Side-chain swaps in a nanobody against a Sphingomonas cold shock protein

The target is a CspA family cold shock protein from Sphingomonas, a member of a family known for binding single-stranded nucleic acids. The site lies across one face of its beta strands and takes in neighbouring loops and a short helix.

Target sequence: MLSGTVYFYHAASGFGVIRADKGGDDAFVHESALRGCGLDRLEPRQRVTYALRTDARGQTCAHDLKLCG

Starting nanobody: EVQLVESGGGLVQPGGSLRLSCAASGFILSSYFSAWYRQAPGKGRELVAGIPFDGEIFYADSVKGRFTISRDNAKNTLYLQMNSLRPEDTAVYYCAAYSILSRGVPDFLTYWGQGTLVTVSS

Backbone model:
């Protein structure tokens, strides 16, 4: 699991960006990743944990997202 | 065919200014989330600034007040005006566009340009 901070979330498009804690690439997050934690959206500066997955097209995004307590 | 082509990089002294351009073809840039990223040597790619298709322009904290993102819809071109440049701004700068293929499903595309090098050194 990786950890990071929500940089922004654009609810109309259903995507956002997470700034990784440790110098890695910023991660994209799709609205579908929020369903597992009962959220409709993210807010800037929210702390999250997540995993990265790469699809067959080579797109990498955040999955298994959880808010940090 | 989708293309993003960056230009305007170069060598500049600290305190100087540079304007980057990203010409888009094959799609209407204003219909996408458009952004500038940068990658310094040995570091991950970080978001610098972005323009949502409907919403508030945002900037990384490290560049607020110094950089301005803008878009010229008639030219289908994204810009990054960089002022008060510092050595830590040295990086390859990339233009990116994001297309959501399906709402409610993790299915989107990110288009990247080839990058343009900005070097800030005394």
């Amino acid at each position: 699991m990786l950890s990071g901070t929500v940089y922004f979330y654009h609810a109309a498009s259903g995507f956002g960006v997470i700034r990784a804690d440790k110098g890695g690439d910023d991660a994209f997050v799709h609205e579908s990743a929020l369903r597992g934690c009962g959220l409709d959206r993210l807010e800037p500066r929210q702390r999250v944990t997540y995993a990265l997955r790469t699809d067959a097209r080579g797109q990498t995004c955040a999955h298994d997202l959880k808010l940090c307590g | 065919e989708v293309q993003l082509v960056e230009s305007g990089g170069g060598l500049v002294q600290p305190g100087g200014s540079l304007r980057l351009s990203c010409a888009a073809s094959g799609f209407i840039l204003s219909s996408y989330f458009s952004a500038w990223y940068r990658q310094a040597p040995g570091k991950g790619r970080e978001l610098v600034a972005g323009i949502p298709f409907d919403g508030e322009i945002f900037y990384a904290d490290s560049v607020k007040g110094r950089f301005t993102i803008s878009r010229d819809n008639a030219k289908n071109t994204l810009y990054l005006q960089m002022n008060s440049l510092r050595p830590e701004d040295t990086a390859v700068y990339y233009c990116a566009a994001y297309s959501i293929l399906s709402r409610g499903v993790p299915d989107f595309l990110t288009y990247w340009g080839q990058g343009t090098l900005v070097t800030v050194s005394s």

Each chain is numbered sequentially, without an antibody numbering scheme. All structures and outcomes here are computed predictions, and none comes from an assay. Each round makes one or two swaps in the parent, the best binder so far, and is compared with it.

Round 1 swaps Y to L at position 98, in CDR3, and the design ranks far higher. The starting nanobody cannot be placed reliably on the target, so the contacts of Y98 are unknown. L98 rests against target F15 and F28, and a compact aliphatic side chain probably fits these rings better than a bulky tyrosine. This variant becomes the parent.

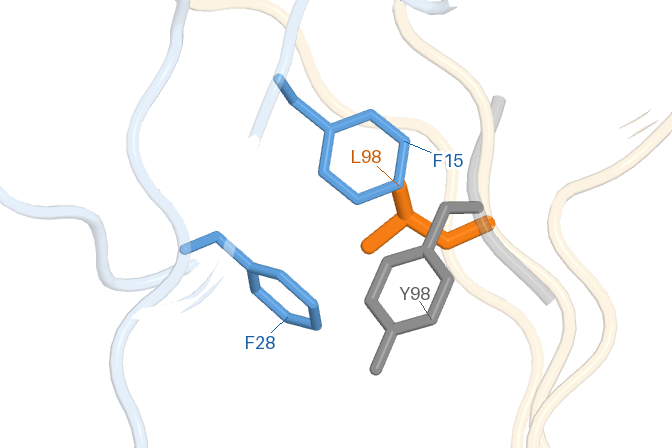
Y to L at position 98 beside target F15 and F28, with the old side chain gray, the new one orange and target residues blue. These views use one predicted model apiece and draw its polar contacts as dashes; only those that persist from model to model count as bonds in the text.

Round 2 swaps P to F at position 52, in CDR2, and predicted affinity rises sharply. Proline meets only target H10, whereas phenylalanine also reaches F8, plausibly extending the aromatic interface. Binder E56 gains a hydrogen bond to target H10, binder F58 shifts from H10 to target Y7, and binder I100 leaves target S13. F52 is carried forward.

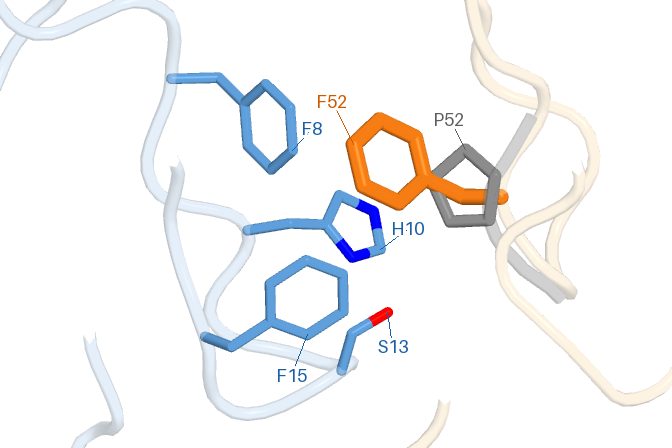
P to F at position 52, with target F8, H10, S13 and F15.

Round 3 makes two CDR3 swaps, I to V at position 100 and V to T at position 105, and ranks about level with the parent. V100 gives up target G14 but retains F15 and H30. Position 105 bonds to target H30 through its backbone, which may explain why either side chain serves. Neither swap is kept.

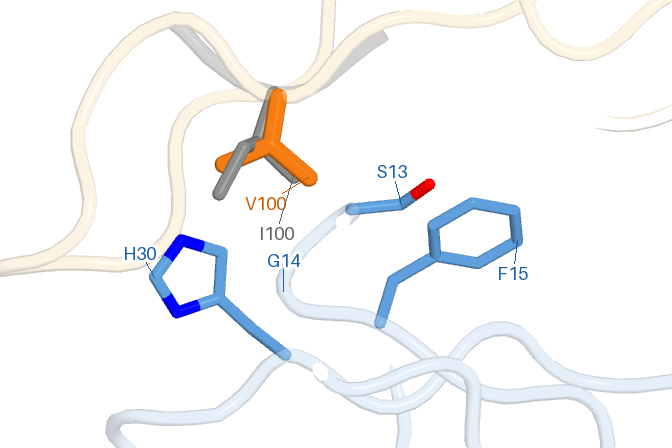
I to V at position 100, with target S13, G14, F15 and H30.

In round 4, F to Y at position 53, in CDR2, is predicted to be harmless. Both rings lie against the target loop residues A12 and S13, and the added hydroxyl finds no evident partner. The parent stands.

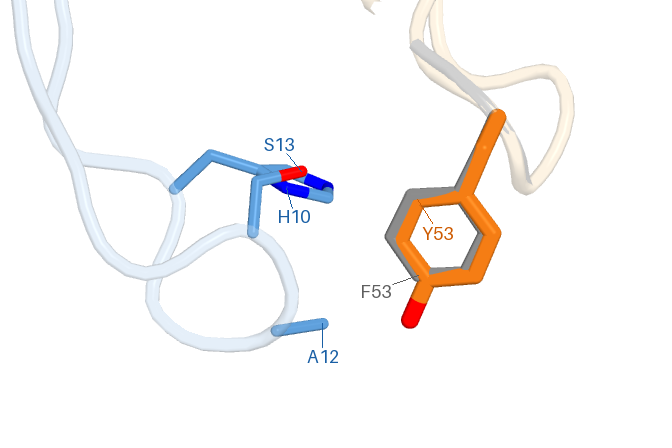
F to Y at position 53, with target H10, A12 and S13.

Round 5 combines F to D at position 53 with F to V at position 58, both in CDR2, and ranks lower. D53 loses target A12 and only grazes S13, while V58 holds target F8 but loses Y7. Reduced nonpolar contact is a likely cause, although this round cannot separate the swaps. Both are dropped.

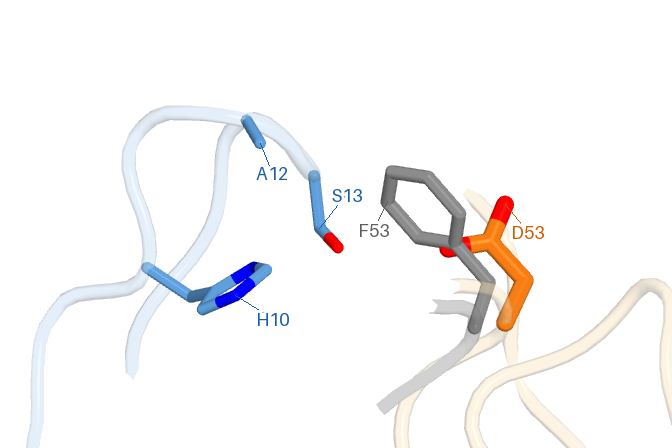
F to D at position 53, with target H10, A12 and S13.

Round 6 swaps F to Q at position 108, in CDR3, and predicted affinity falls steeply. F108 nestles among target F15, F28, H30, Q59 and C61, and its backbone forms a hydrogen bond to target D55. Glutamine makes only glancing contacts, suggesting that a flexible polar chain cannot replace the ring. The parent retains F108.

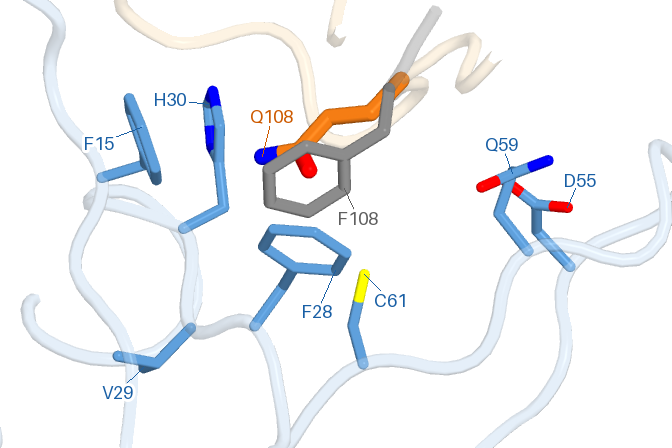
F to Q at position 108, with target F15, F28, H30, D55, Q59 and C61.

In round 7, E to L at position 56, in CDR2, leaves predicted affinity about the same. The glutamate's hydrogen bond to target H10 gives way to a faint touch from leucine, so that bond appears dispensable. The swap is not adopted.

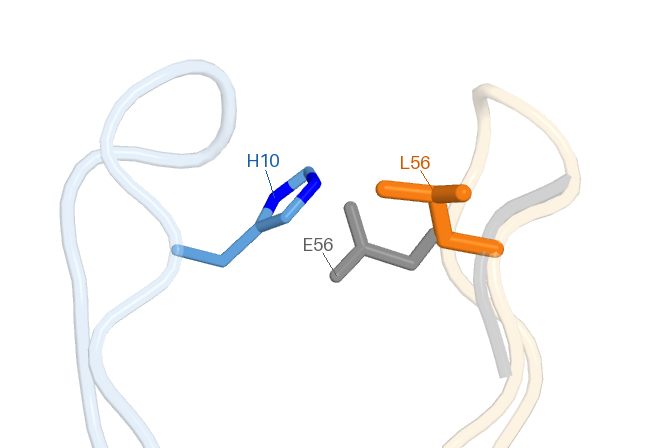
E to L at position 56, with target H10.

Round 8 pairs F to V at position 52 with S to W at position 102, and is predicted to impair binding severely. V52 keeps target H10 but no longer reaches F8. In CDR3, W102 loses the backbone hydrogen bond that serine makes to target H30, and scarcely contacts that residue despite its size. Binder Y37 also parts from target F28, and binder F53 from target A12. Either swap could contribute, and neither is kept.

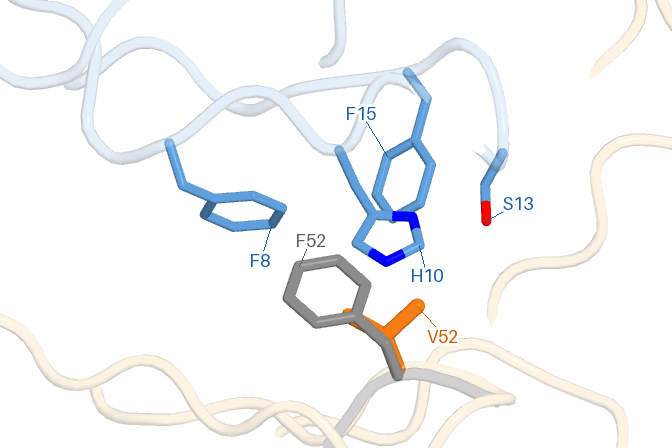
F to V at position 52, with target F8, H10, S13 and F15.

Round 9 swaps F to V at position 58 alone, and the design ranks lower. Phenylalanine spans target Y7 and F8, while valine reaches only F8 and is apparently too short. This swap could account for the drop in round 5, which leaves the effect of D53 unsettled. F58 stays.

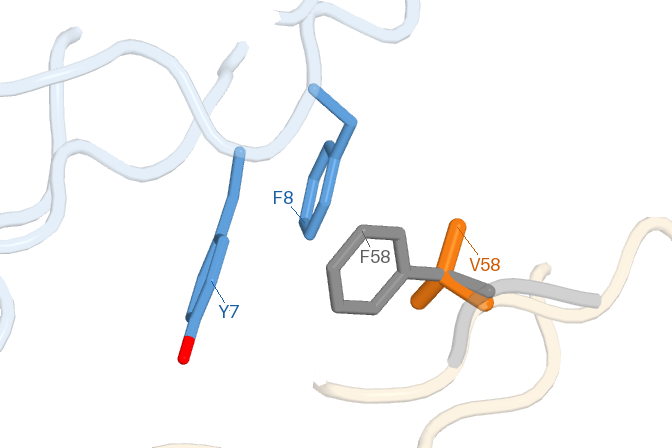
F to V at position 58, with target Y7 and F8.

Round 10 changes P to Y at position 106 and F to L at position 108, both in CDR3, and predicted affinity falls. P106 contacts only target H30, whereas Y106 adds A33, C61 and H63 and forms hydrogen bonds to the target backbone. L108 makes backbone hydrogen bonds to target R57 and Q59, but its packing shrinks to target F28. Losing the ring at 108 may outweigh the gains, though neither swap is tested alone. The parent is unchanged.

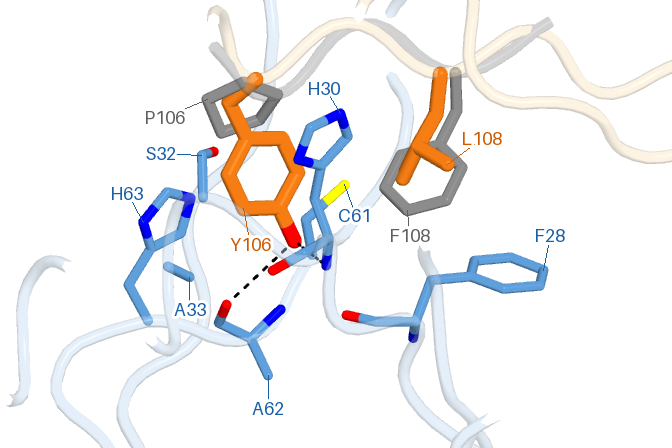
F to L at position 108 and P to Y at position 106, with target F28, H30, A33, C61, A62 and H63.

In round 11, F to E at position 108 is predicted to be very harmful. Glutamate loses target F15 and F28 and merely brushes H30, D55, Q59 and C61. A negative charge is probably ill suited to a largely nonpolar pocket next to an aspartate. The swap is discarded.

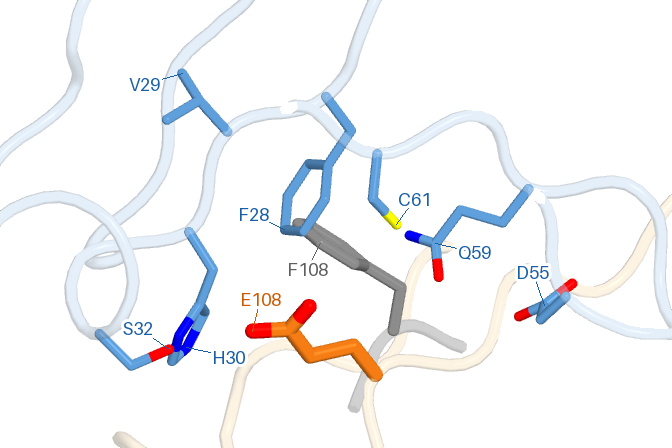
F to E at position 108, with target F28, H30, D55, Q59 and C61.

Round 12 swaps L to V at position 98 and G to S at position 104, both in CDR3, and is predicted to improve binding. V98 keeps leucine's partners, target F15 and F28. S104, like glycine, lightly touches target H30 and S32, and now skims R35 too. Binder T110 replaces binder Y37 against target F28, and binder E46 stops packing against target R19. These small shifts do not clearly explain the gain or assign it to either swap. Both pass into the new parent.

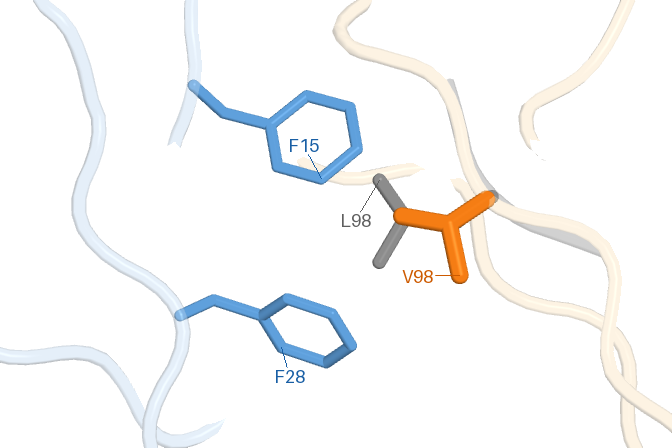
L to V at position 98, with target F15 and F28.

Round 13 swaps F to Y at position 108 and ranks lower. Tyrosine preserves the phenylalanine's contacts and adds a hydrogen bond to the backbone of target H30, while binder T110 loses target F28. Accommodating the hydroxyl may cost more than its bond returns. F108 remains.

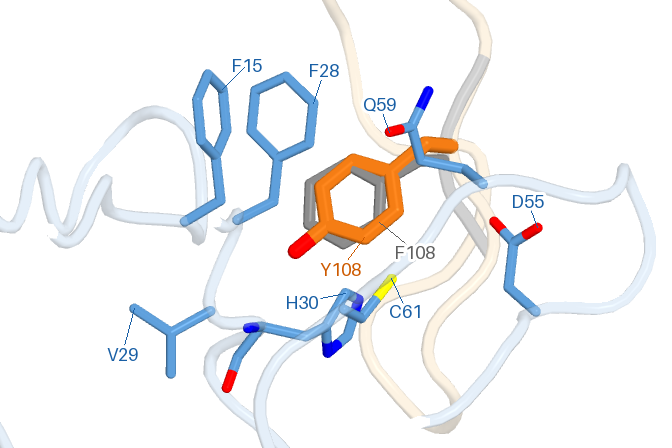
F to Y at position 108, with target F15, F28, H30, D55, Q59 and C61.

In round 14, D to S at position 54, in CDR2, is predicted to be neutral. Aspartate forms a hydrogen bond to target H10, which serine hardly reaches. As at position 56, an individual bond to this histidine seems to matter little. The parent keeps D54.

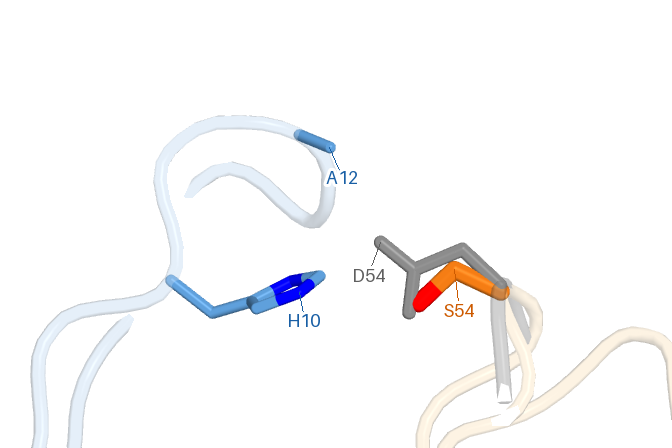
D to S at position 54, with target H10 and A12.

Round 15 changes R to N at position 103 and S to P at position 104, and the design ranks far lower. R103 forms a salt bridge with target E31, bonds to the backbone of target A11 and A12, and uses its own backbone to bond to target R35. Neither new residue holds a stable contact, and binder S102 and V105 lose their backbone bonds to target H30, although binder L101 gains one. Removing the arginine, reshaping CDR3 with proline, or both may be responsible. The pair is dropped.

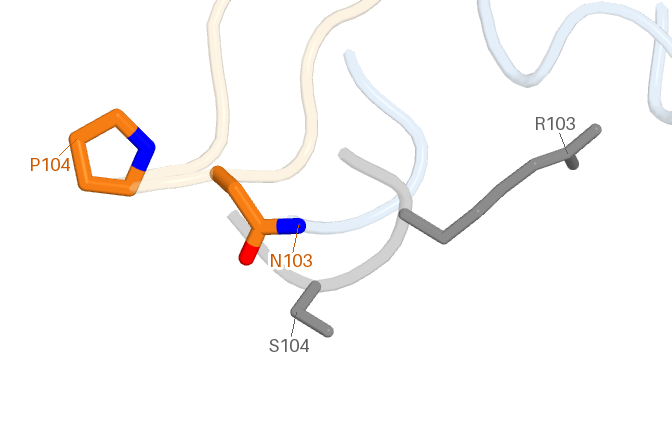
R to N at position 103 and S to P at position 104, with the old binder superimposed on the new pose and no target residue near enough to draw.

Round 16 swaps F to S at position 52, and predicted affinity falls. Like proline and valine here, serine contacts target H10 but misses F8, supporting the idea that the ring's reach matters. Binder F58 also slips from target Y7 back to H10. The parent stands.

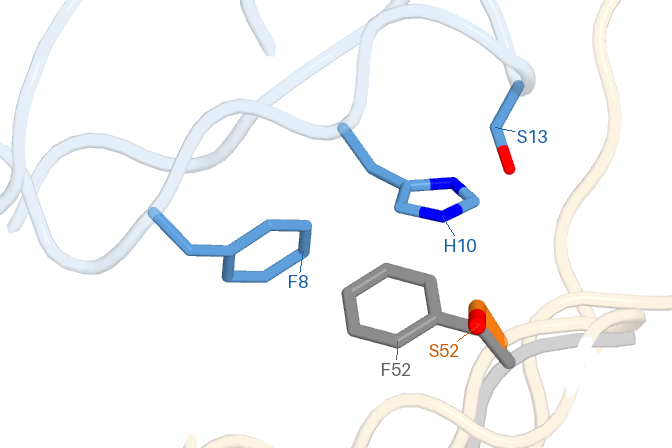
F to S at position 52, with target F8, H10 and S13.

The best design is the parent from round 12. It differs from the start by F52, V98 and S104, ranks far higher, and has a confidently predicted interface.

Final nanobody: EVQLVESGGGLVQPGGSLRLSCAASGFILSSYFSAWYRQAPGKGRELVAGIFFDGEIFYADSVKGRFTISRDNAKNTLYLQMNSLRPEDTAVYYCAAVSILSRSVPDFLTYWGQGTLVTVSS

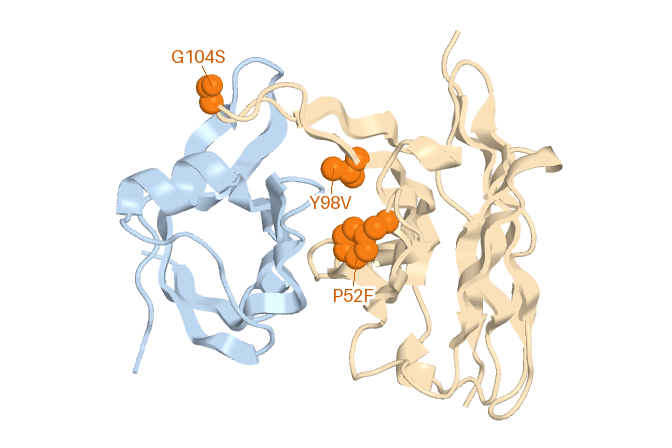
The final complex, with the target pale blue, the binder pale orange and side chains that differ from the start as orange spheres.

The predictions favor a binder that covers the target's exposed aromatic residues with well-fitted nonpolar side chains. Against target F15 and F28, they prefer phenylalanine at binder position 108 and a compact aliphatic residue, valine or leucine, at 98. Phenylalanines at binder positions 52 and 58 cover target Y7, F8 and H10. The favored CDR3 also keeps R103 beside S104, with its backbone bonded to target H30, though that evidence comes from paired swaps.

There is modelled tolerance for binder Y53, S54, L56, and V100 together with T105. The changes to avoid are polar or charged residues at 108, where even tyrosine ranks lower, tyrosine at 98, small side chains at 52 or 58, and asparagine at 103 combined with proline at 104.